Nanobody design against a BolA-like protein from Aconoidasida

Target, the BolA-like protein or one domain of it: MMALVEEKIRSALSPSILRLVDKSGGCGASFEAVIVSTMFEGKSLIDRHRLVNAAIAEEMSTIHAFSMKCHTPKEWEEKNKSQ

Starting nanobody: QVQLQESGGGLVAAGGSLRLSCAASGNTSIIDDMGWYRQAPGKERELVASIDTDGNTYYADSVKGRFTISRDNAKNTVYLAMASLKPEDTAVYYCAAGDVWYNLVTGERDLDAEYWGQGTQVTVSS

The predicted pose of the binder on its target:
């Protein structure tokens, strides 16, 4: 499950950063994700979430929780300049 | 860097009202969610209310119906209107800002606070 979810997100969104963690002890039922992609540029949070949902729509039927952050590379760089 | 400036705390009688304000400055484009935490003496800091840029709100059960959070995106300022105050509401109130975690399955949103204000004391006397 985790490898398939990762592959579909990479294929659909071409993220510069993808951090995907299985929170269900390897059962593939609960995930946390940080997704950084240029495809989020100019999009609202709702529209960004729809892009991720579309990428993994088939897998969503078996996933119980999917908590995520969706950022552009520019937003991500600005966050890392906190120092 | 994001800086948060709080105001509006003070001493108020039970049943009274206060309005807290928090202005964000600096690199505010990276902030999706703002909110208020509080910490009473000897207790853990707890999330009281939050609001994102789309206007979605969260309230702790202990304050529902008495507190209202609002946001002026043009001013990067969040407000907490506190009504029907009780002695149990006595705490240091901290403005917080950061990302939002979005649960794609449930549609729920959670504040992931990265930036904090200095805190403002609210004291509710009986």
């Amino acid at each position: 499950m985790m490898a398939l979810v990762e592959e579909k997100i990479r294929s659909a969104l071409s993220p510069s950063i993808l951090r995907l963690v299985d929170k269900s002890g390897g059962c593939g039922a609960s995930f946390e994700a940080v997704i950084v992609s240029t495809m989020f540029e100019g999009k609202s949070l709702i529209d960004r979430h729809r892009l991720v949902n579309a990428a993994i729509a088939e897998e969503m039927s078996t996933i119980h929780a999917f908590s995520m952050k969706c950022h552009t590379p520019k937003e991500w760089e600005e966050k890392n300049k906190s120092q | 860097q994001v800086q948060l400036q709080e105001s509006g705390g003070g001493l108020v009688a039970a049943g009274g009202s206060l309005r807290l304000s928090c202005a964000a400055s600096g690199n505010t484009s990276i902030i999706d969610d703002m909110g208020w935490y509080r910490q009473a003496p000897g207790k853990e800091r707890e999330l009281v209310a939050s609001i994102d840029t789309d206007g979605n709100t969260y309230y702790a059960d202990s304050v529902k119906g008495r507190f209202t959070i609002s946001r002026d995106n043009a001013k990067n300022t969040v407000y907490l209107a506190m009504a029907s105050l009780k002695p149990e509401d006595t705490a240091v109130y901290y403005c917080a800002a950061g990302d939002v975690w979005y649960n794609l399955v449930t549609g729920e949103r959670d504040l992931d606070a990265e930036y904090w204000g200095q805190g403002t004391q609210v004291t509710v006397s009986s």

The site combines a strand running from target Ala65 to His71, helix residues including Leu45, Ile46, His49 and Met60, and a charged patch around Lys69, Glu75, Glu78 and Lys79. The nanobody's CDR3 loop pairs with the strand, backbone to backbone, while CDR1 reaches Leu45, Glu78 and Lys79. Numbering is sequential along each chain and follows no antibody scheme. All structures and effects on binding described here are computed predictions, not laboratory measurements.

Step 1. The binder mutations are asparagine 27 to arginine, aspartate 32 to tyrosine and aspartate 99 to glutamine. Asn27 grazes target Glu78, Asp32 rests on target Leu45, and Asp99 forms salt bridges with target Lys69 and Lys79 and a hydrogen bond to His71. The modelled interface deteriorates sharply against the starting design, leaving no reliable pose. Losing the charge beside the lysines is a plausible cause, though no mutation is isolated.

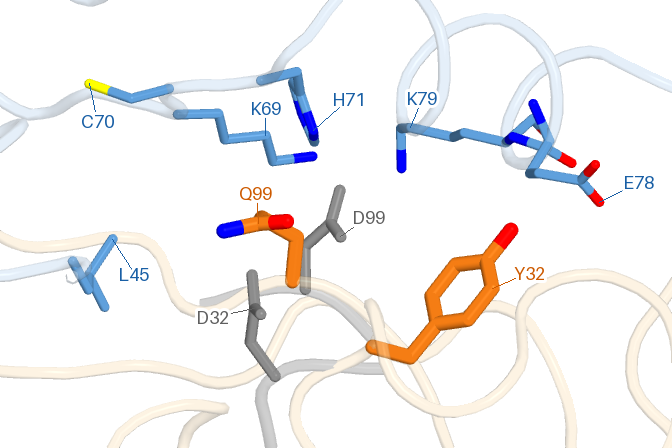
Aspartate 99 to glutamine and aspartate 32 to tyrosine, old side chains gray and new ones orange, with target residues including Leu45, Lys69, His71 and Lys79 in blue. The close-ups each come from a single predicted structure, whose polar contacts are dashed; the discussion ignores those that don't recur across predictions.

Step 2. Binder aspartate 99 goes to asparagine, asparagine 103 to threonine and tyrosine 115 to tryptophan. Asp99 pairs with the target lysines, Asn103 hydrogen-bonds to the target's Phe66 backbone, and Tyr115 brushes target Ser82. The set is predicted to weaken binding greatly. No dependable contacts emerge. Asparagine keeps aspartate's shape without its charge, so lost salt bridges are again a suspect.

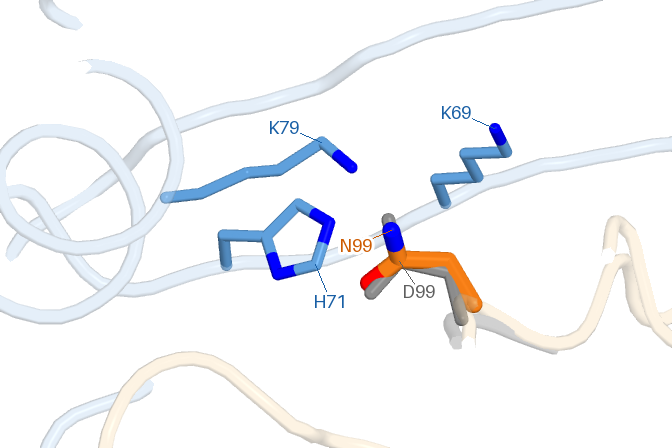
Aspartate 99 to asparagine, with target Lys69, His71 and Lys79.

Step 3. In CDR3, aspartate 99 changes to tryptophan and tyrosine 102 to arginine. Asp99 faces the target lysines; Tyr102 lies against target His49 and Met68 and pairs with the latter's backbone. The modelled interface deteriorates severely, and the binder's placement becomes uncertain. Removing an acid and adding a base probably suits this lysine-bearing surface poorly.

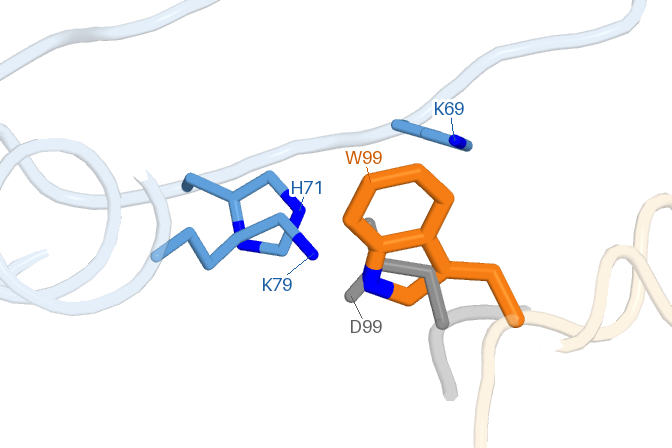
Aspartate 99 to tryptophan, overlaid on the earlier pose, with target Lys69, His71 and Lys79.

Step 4. Binder glycine 98, which has no steady target contact, goes to isoleucine, and aspartate 112, salt-bridged to target Lys69, to glutamate. The pair is predicted to weaken binding, and no trustworthy pose results. Since charge is preserved, the cause may be geometric: isoleucine could restrict the loop, or the longer acid could misalign the bridge.

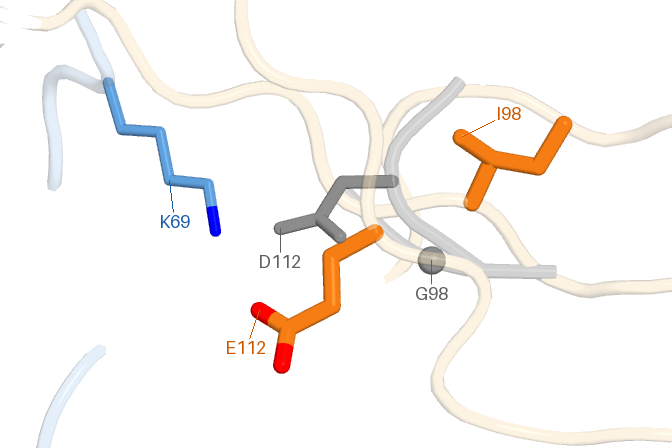
Aspartate 112 to glutamate and glycine 98 to isoleucine, overlaid on the earlier pose, with target Lys69.

Step 5. The binder takes isoleucine 30 to lysine, leucine 104 to tryptophan and valine 105 to phenylalanine. Ile30 leans on target Glu78 and Lys79. Leu104 sits among target His49, Val52, Asn53, Met60, Phe66 and Met68, and Val105 against target Met60, Ile63, His64 and Ala65. The modelled interface deteriorates, with no clear placement. The aromatic rings may be too large for spaces that accommodate smaller aliphatic side chains.

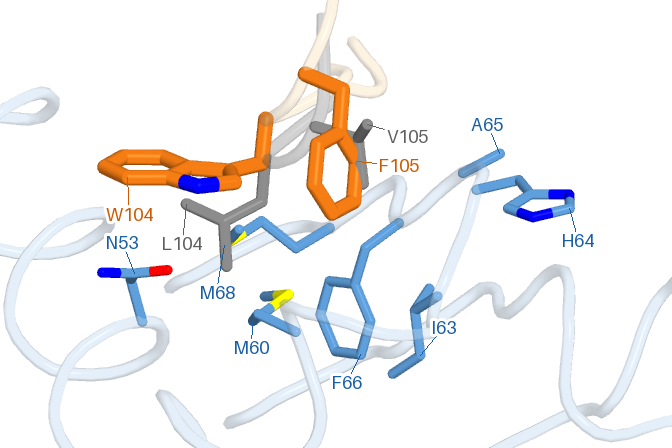
Leucine 104 to tryptophan and valine 105 to phenylalanine, near target Asn53, Met60, Ile63, Phe66 and Met68.

Step 6. Binder aspartate 99 changes to tryptophan and aspartate 112 to threonine. Both acids pair with target Lys69, and Asp99 also with Lys79. These mutations are predicted to weaken binding. The pose is unresolved, but depriving Lys69 of its acidic partners is a likely reason.

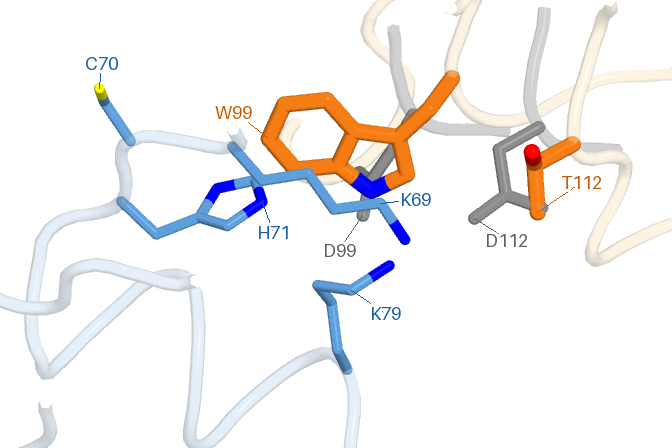
Aspartate 99 to tryptophan and aspartate 112 to threonine, overlaid on the earlier pose, with target Lys69, Cys70, His71 and Lys79.

Step 7. Binder aspartate 99, beside the target lysines, goes to tyrosine, and leucine 104, against target Met60, Phe66 and Met68, to lysine. A large deterioration of the modelled interface follows, without a credible pose. Either mutation could be responsible, since one removes an ion-pairing group and the other brings charge to a mostly nonpolar pocket.

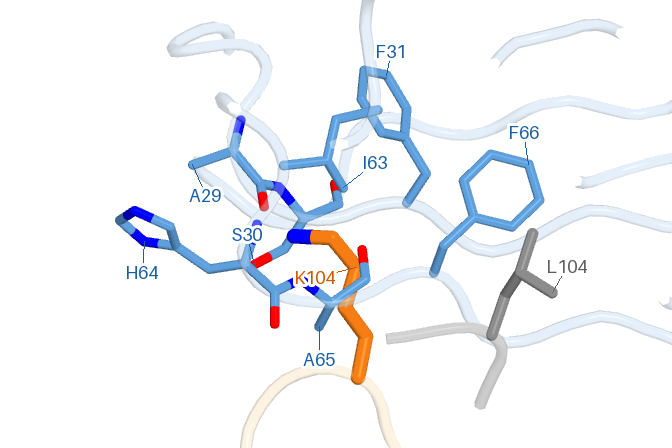
Leucine 104 to lysine, overlaid on the earlier pose, near target Phe31, Ile63, His64, Ala65 and Phe66.

Step 8. The binder mutations are asparagine 27 to histidine and valine 105 to leucine. Asn27 only skims target Glu78, whereas Val105 nestles against target Met60 and Ile63 to Ala65. The modelled interface deteriorates. New contacts cannot be assigned, so a poor fit of the longer leucine is only a possibility.

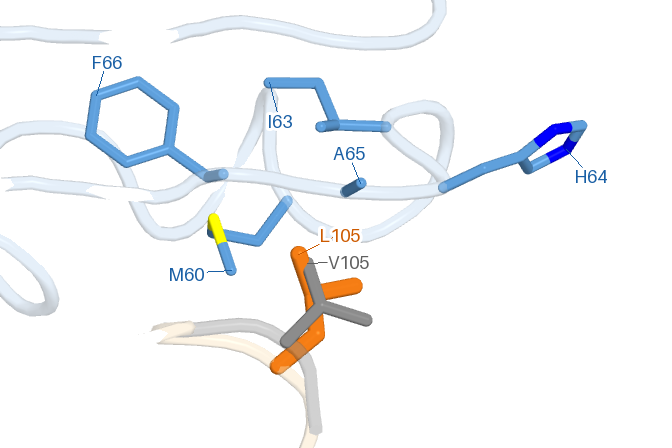
Valine 105 to leucine, with target Met60, Ile63, His64, Ala65 and Phe66.

Step 9. Binder serine 29 goes to glutamine, aspartate 99 to tyrosine and asparagine 103 to leucine. Ser29 has no lasting contact, Asp99 engages the target lysines and His71, and Asn103 bonds to the target's Phe66 backbone. Predicted binding weakens greatly, and the binder finds no convincing position. This fits a need for aspartate at 99, though leucine also cannot make asparagine's side-chain hydrogen bond.

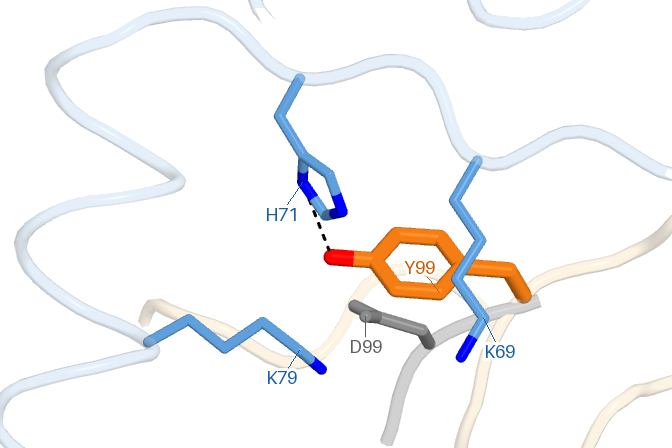
Aspartate 99 to tyrosine, with target Lys69, His71 and Lys79.

Step 10. The binder takes asparagine 56 to serine, tyrosine 102 to tryptophan and valine 105 to glycine. Asn56 makes no steady contact, Tyr102 touches target His49 and Met68, and Val105 touches target Met60 and Ile63 to Ala65. Predicted binding is essentially unchanged, so the starting design remains the running best. Trp102 keeps tyrosine's contacts and adds target Ile46, while binder Asp54 gains contact with target Leu45 and the Ile46 backbone. Gly105 merely grazes Met60, and binder Asn103 loses its hydrogen bond. Gains and losses may cancel.

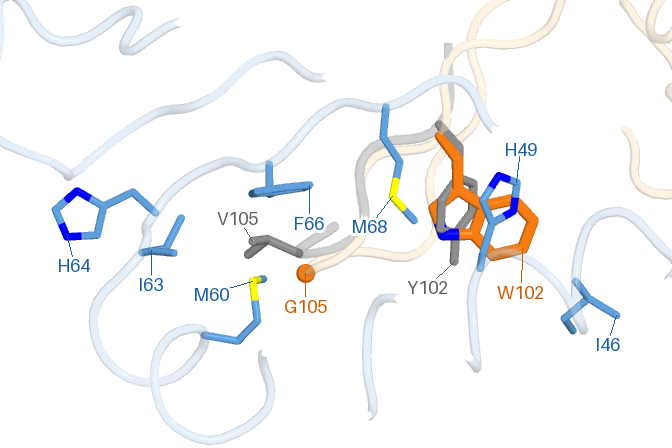
Tyrosine 102 to tryptophan and valine 105 to glycine, near target Ile46, His49, Met60, Ile63 and Met68.

Step 11. Binder valine 100 changes to leucine and leucine 104 to phenylalanine. Val100 lightly touches target Leu45, Met68 and Lys69; Leu104 occupies the pocket by target Met60 and Phe66. The modelled interface deteriorates markedly, giving no reliable pose. As in step 5, the pocket may not accept a ring, although the mutation at 100 could contribute.

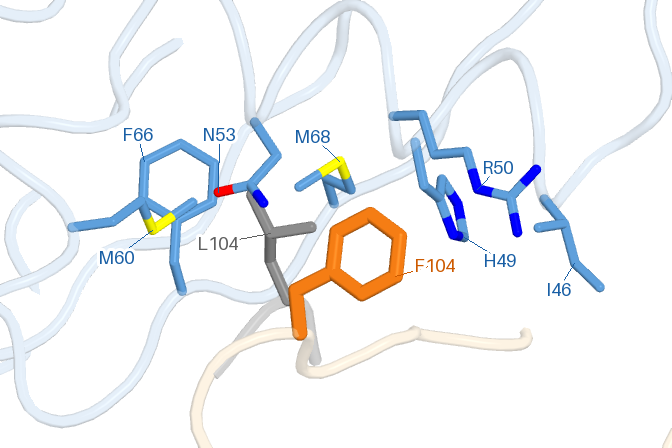
Leucine 104 to phenylalanine, near target His49, Asn53, Met60, Phe66 and Met68.

Step 12. Binder aspartate 32 goes to glutamate, tyrosine 102 to tryptophan and asparagine 103 to tyrosine. Asp32 rests on target Leu45, Tyr102 on target His49 and Met68, and Asn103 bonds to the target's Phe66 backbone. The modelled interface improves greatly, and all three mutations enter the running best. Binder Glu32 keeps Leu45 and hydrogen-bonds to target His71, despite approaching the like charge of target Glu75. Trp102 spreads over target Leu45, Ile46, His49 and Met68, and Tyr103 lies on target Ser67. Binder Asp54 again engages Leu45 and Ile46. Meanwhile Asp99 loses its His71 bond and its packing against Lys79, and Leu104 loses target Val52. Broader aromatic coverage probably helps, but Trp102 brings no net gain in step 10, so credit belongs to the combination.

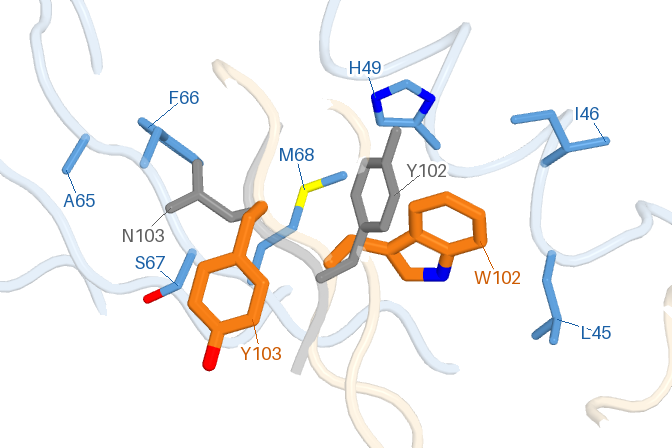
Tyrosine 102 to tryptophan and asparagine 103 to tyrosine, near target Leu45, Ile46, His49, Ser67 and Met68.

Step 13. In CDR1, serine 29 changes to asparagine and aspartate 33 to glutamate; neither old residue touches the target steadily. The pair is predicted to strengthen binding and is carried forward. Asn29 brushes target Glu75 and Glu78, while Glu33 has no stable contact. Binder Asp99 now lies against target His71 and regains its hydrogen bond, as binder Glu32 loses its bond to His71 and binder Asn27 its bond to Glu78. The direct contacts explain little, so a subtle loop adjustment may be involved.

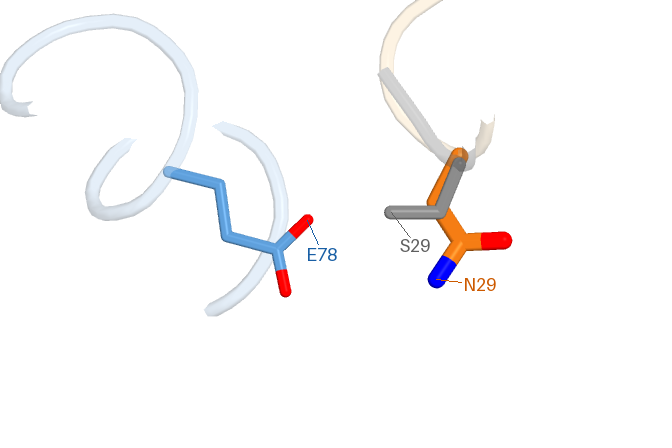
Serine 29 to asparagine, with target Glu78.

Step 14. Binder isoleucine 30, against target Glu78 and Lys79, goes to valine, and tyrosine 103, on target Ser67, to asparagine. Relative to the running best, the modelled interface deteriorates. Val30 keeps the same partners, but Asn103 only skims target Phe66 and Ser67, and binder Trp102 loses target His49. The missing tyrosine ring seems the likelier cause.

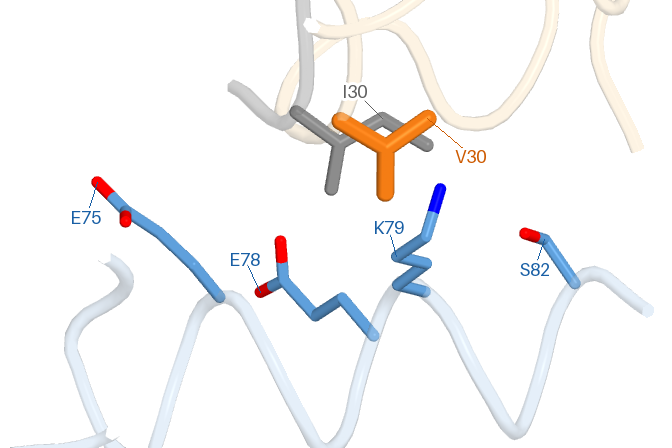
Isoleucine 30 to valine, with target Glu75, Glu78, Lys79 and Ser82.

Step 15. The binder mutations are aspartate 54 to alanine and tyrosine 103 to asparagine. Asp54, in CDR2, touches target Leu45 and hydrogen-bonds to the backbone of Leu45 and Ile46; Tyr103 covers target Ser67. Binding is predicted to weaken sharply, and no dependable pose remains. Step 14 shares Asn103 yet keeps its pose, which suggests a cost from alanine's inability to form those bonds.

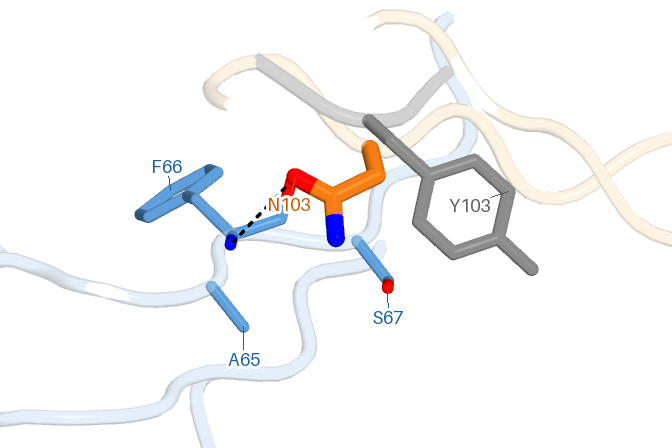
Tyrosine 103 to asparagine, with target Ala65, Phe66 and Ser67.

Step 16. Binder isoleucine 30 goes to valine, tyrosine 103 to asparagine and aspartate 110 to glutamate. Ile30 meets target Glu78 and Lys79, Tyr103 meets target Ser67, and Asp110 has no regular partner. The set is predicted to weaken binding. Val30 retains its contacts, Asn103 hardly reaches the strand, and Glu110 adds no steady contact, again pointing tentatively to the lost ring.

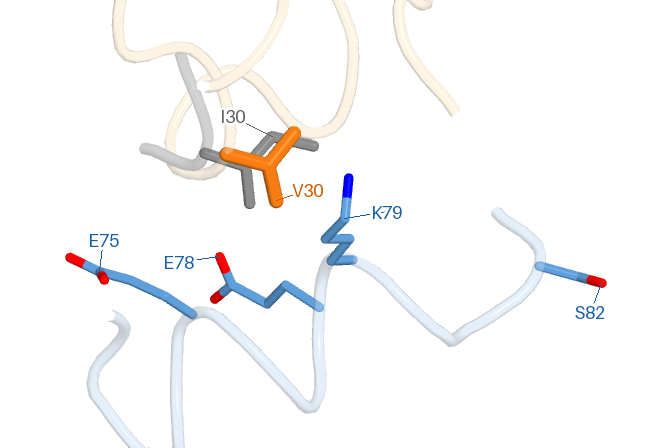
Isoleucine 30 to valine, beside target Glu75, Glu78, Lys79 and Ser82.

Step 17. Binder aspartate 54 changes to alanine and glycine 98 to lysine. Asp54 holds the backbone of target Leu45 and Ile46, while Gly98 has no persistent contact. The modelled interface deteriorates severely, and the binder cannot be placed with confidence. Lost hydrogen bonds would fit step 15, though lysine may also disturb the base of CDR3.

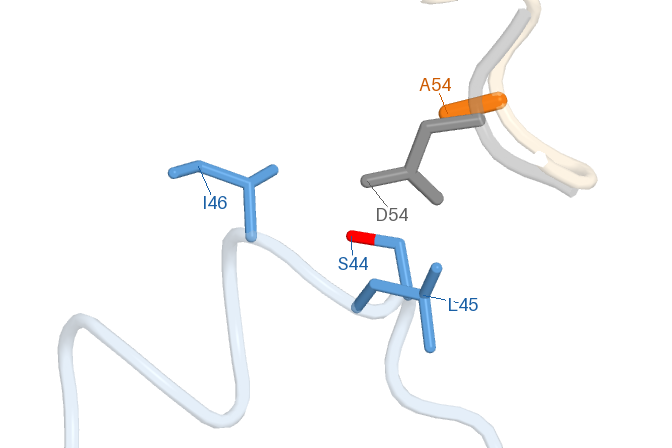
Aspartate 54 to alanine, overlaid on the earlier pose, with target Ser44, Leu45 and Ile46.

The best design overall comes from step 13: QVQLQESGGGLVAAGGSLRLSCAASGNTNIIEEMGWYRQAPGKERELVASIDTDGNTYYADSVKGRFTISRDNAKNTVYLAMASLKPEDTAVYYCAAGDVWWYLVTGERDLDAEYWGQGTQVTVSS

It differs from the start by Asn29, Glu32, Glu33, Trp102 and Tyr103. Its modelled interface is greatly improved, although confidence in that interface is only moderate.

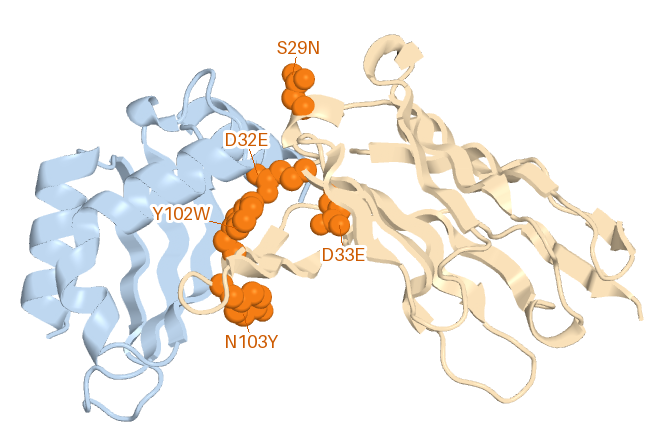
The whole final complex, target pale blue and binder pale orange, with side chains that differ from the start as orange spheres.

Against this target, the predictions favor a CDR3 whose backbone pairs with target Met68 and Phe66 through binder positions 102 and 104. The preferred side chains are tryptophan at 102, spanning target Leu45, Ile46, His49 and Met68, tyrosine at 103 over target Ser67, and leucine at 104 in the nonpolar pocket. Binder Trp101 and Val105 extend the packing along the strand, while binder Ile30 and Glu32 rest on the neighboring helices. Around this core the predictions favor acids: binder Asp99, Asp112 and Glu114 facing target Lys69 and Lys79, and binder Asp54 bonding to the backbone of target Leu45 and Ile46.

The predictions disfavor designs that remove the acid at binder position 54 or 99, replace Gly98 or Asp112, put a ring or a charge at 104, enlarge 105, or return Tyr103 to asparagine. Each of these mutations is tried only alongside others, so the preferences remain inferences, best supported where the pattern recurs, as at Asp99 and Leu104.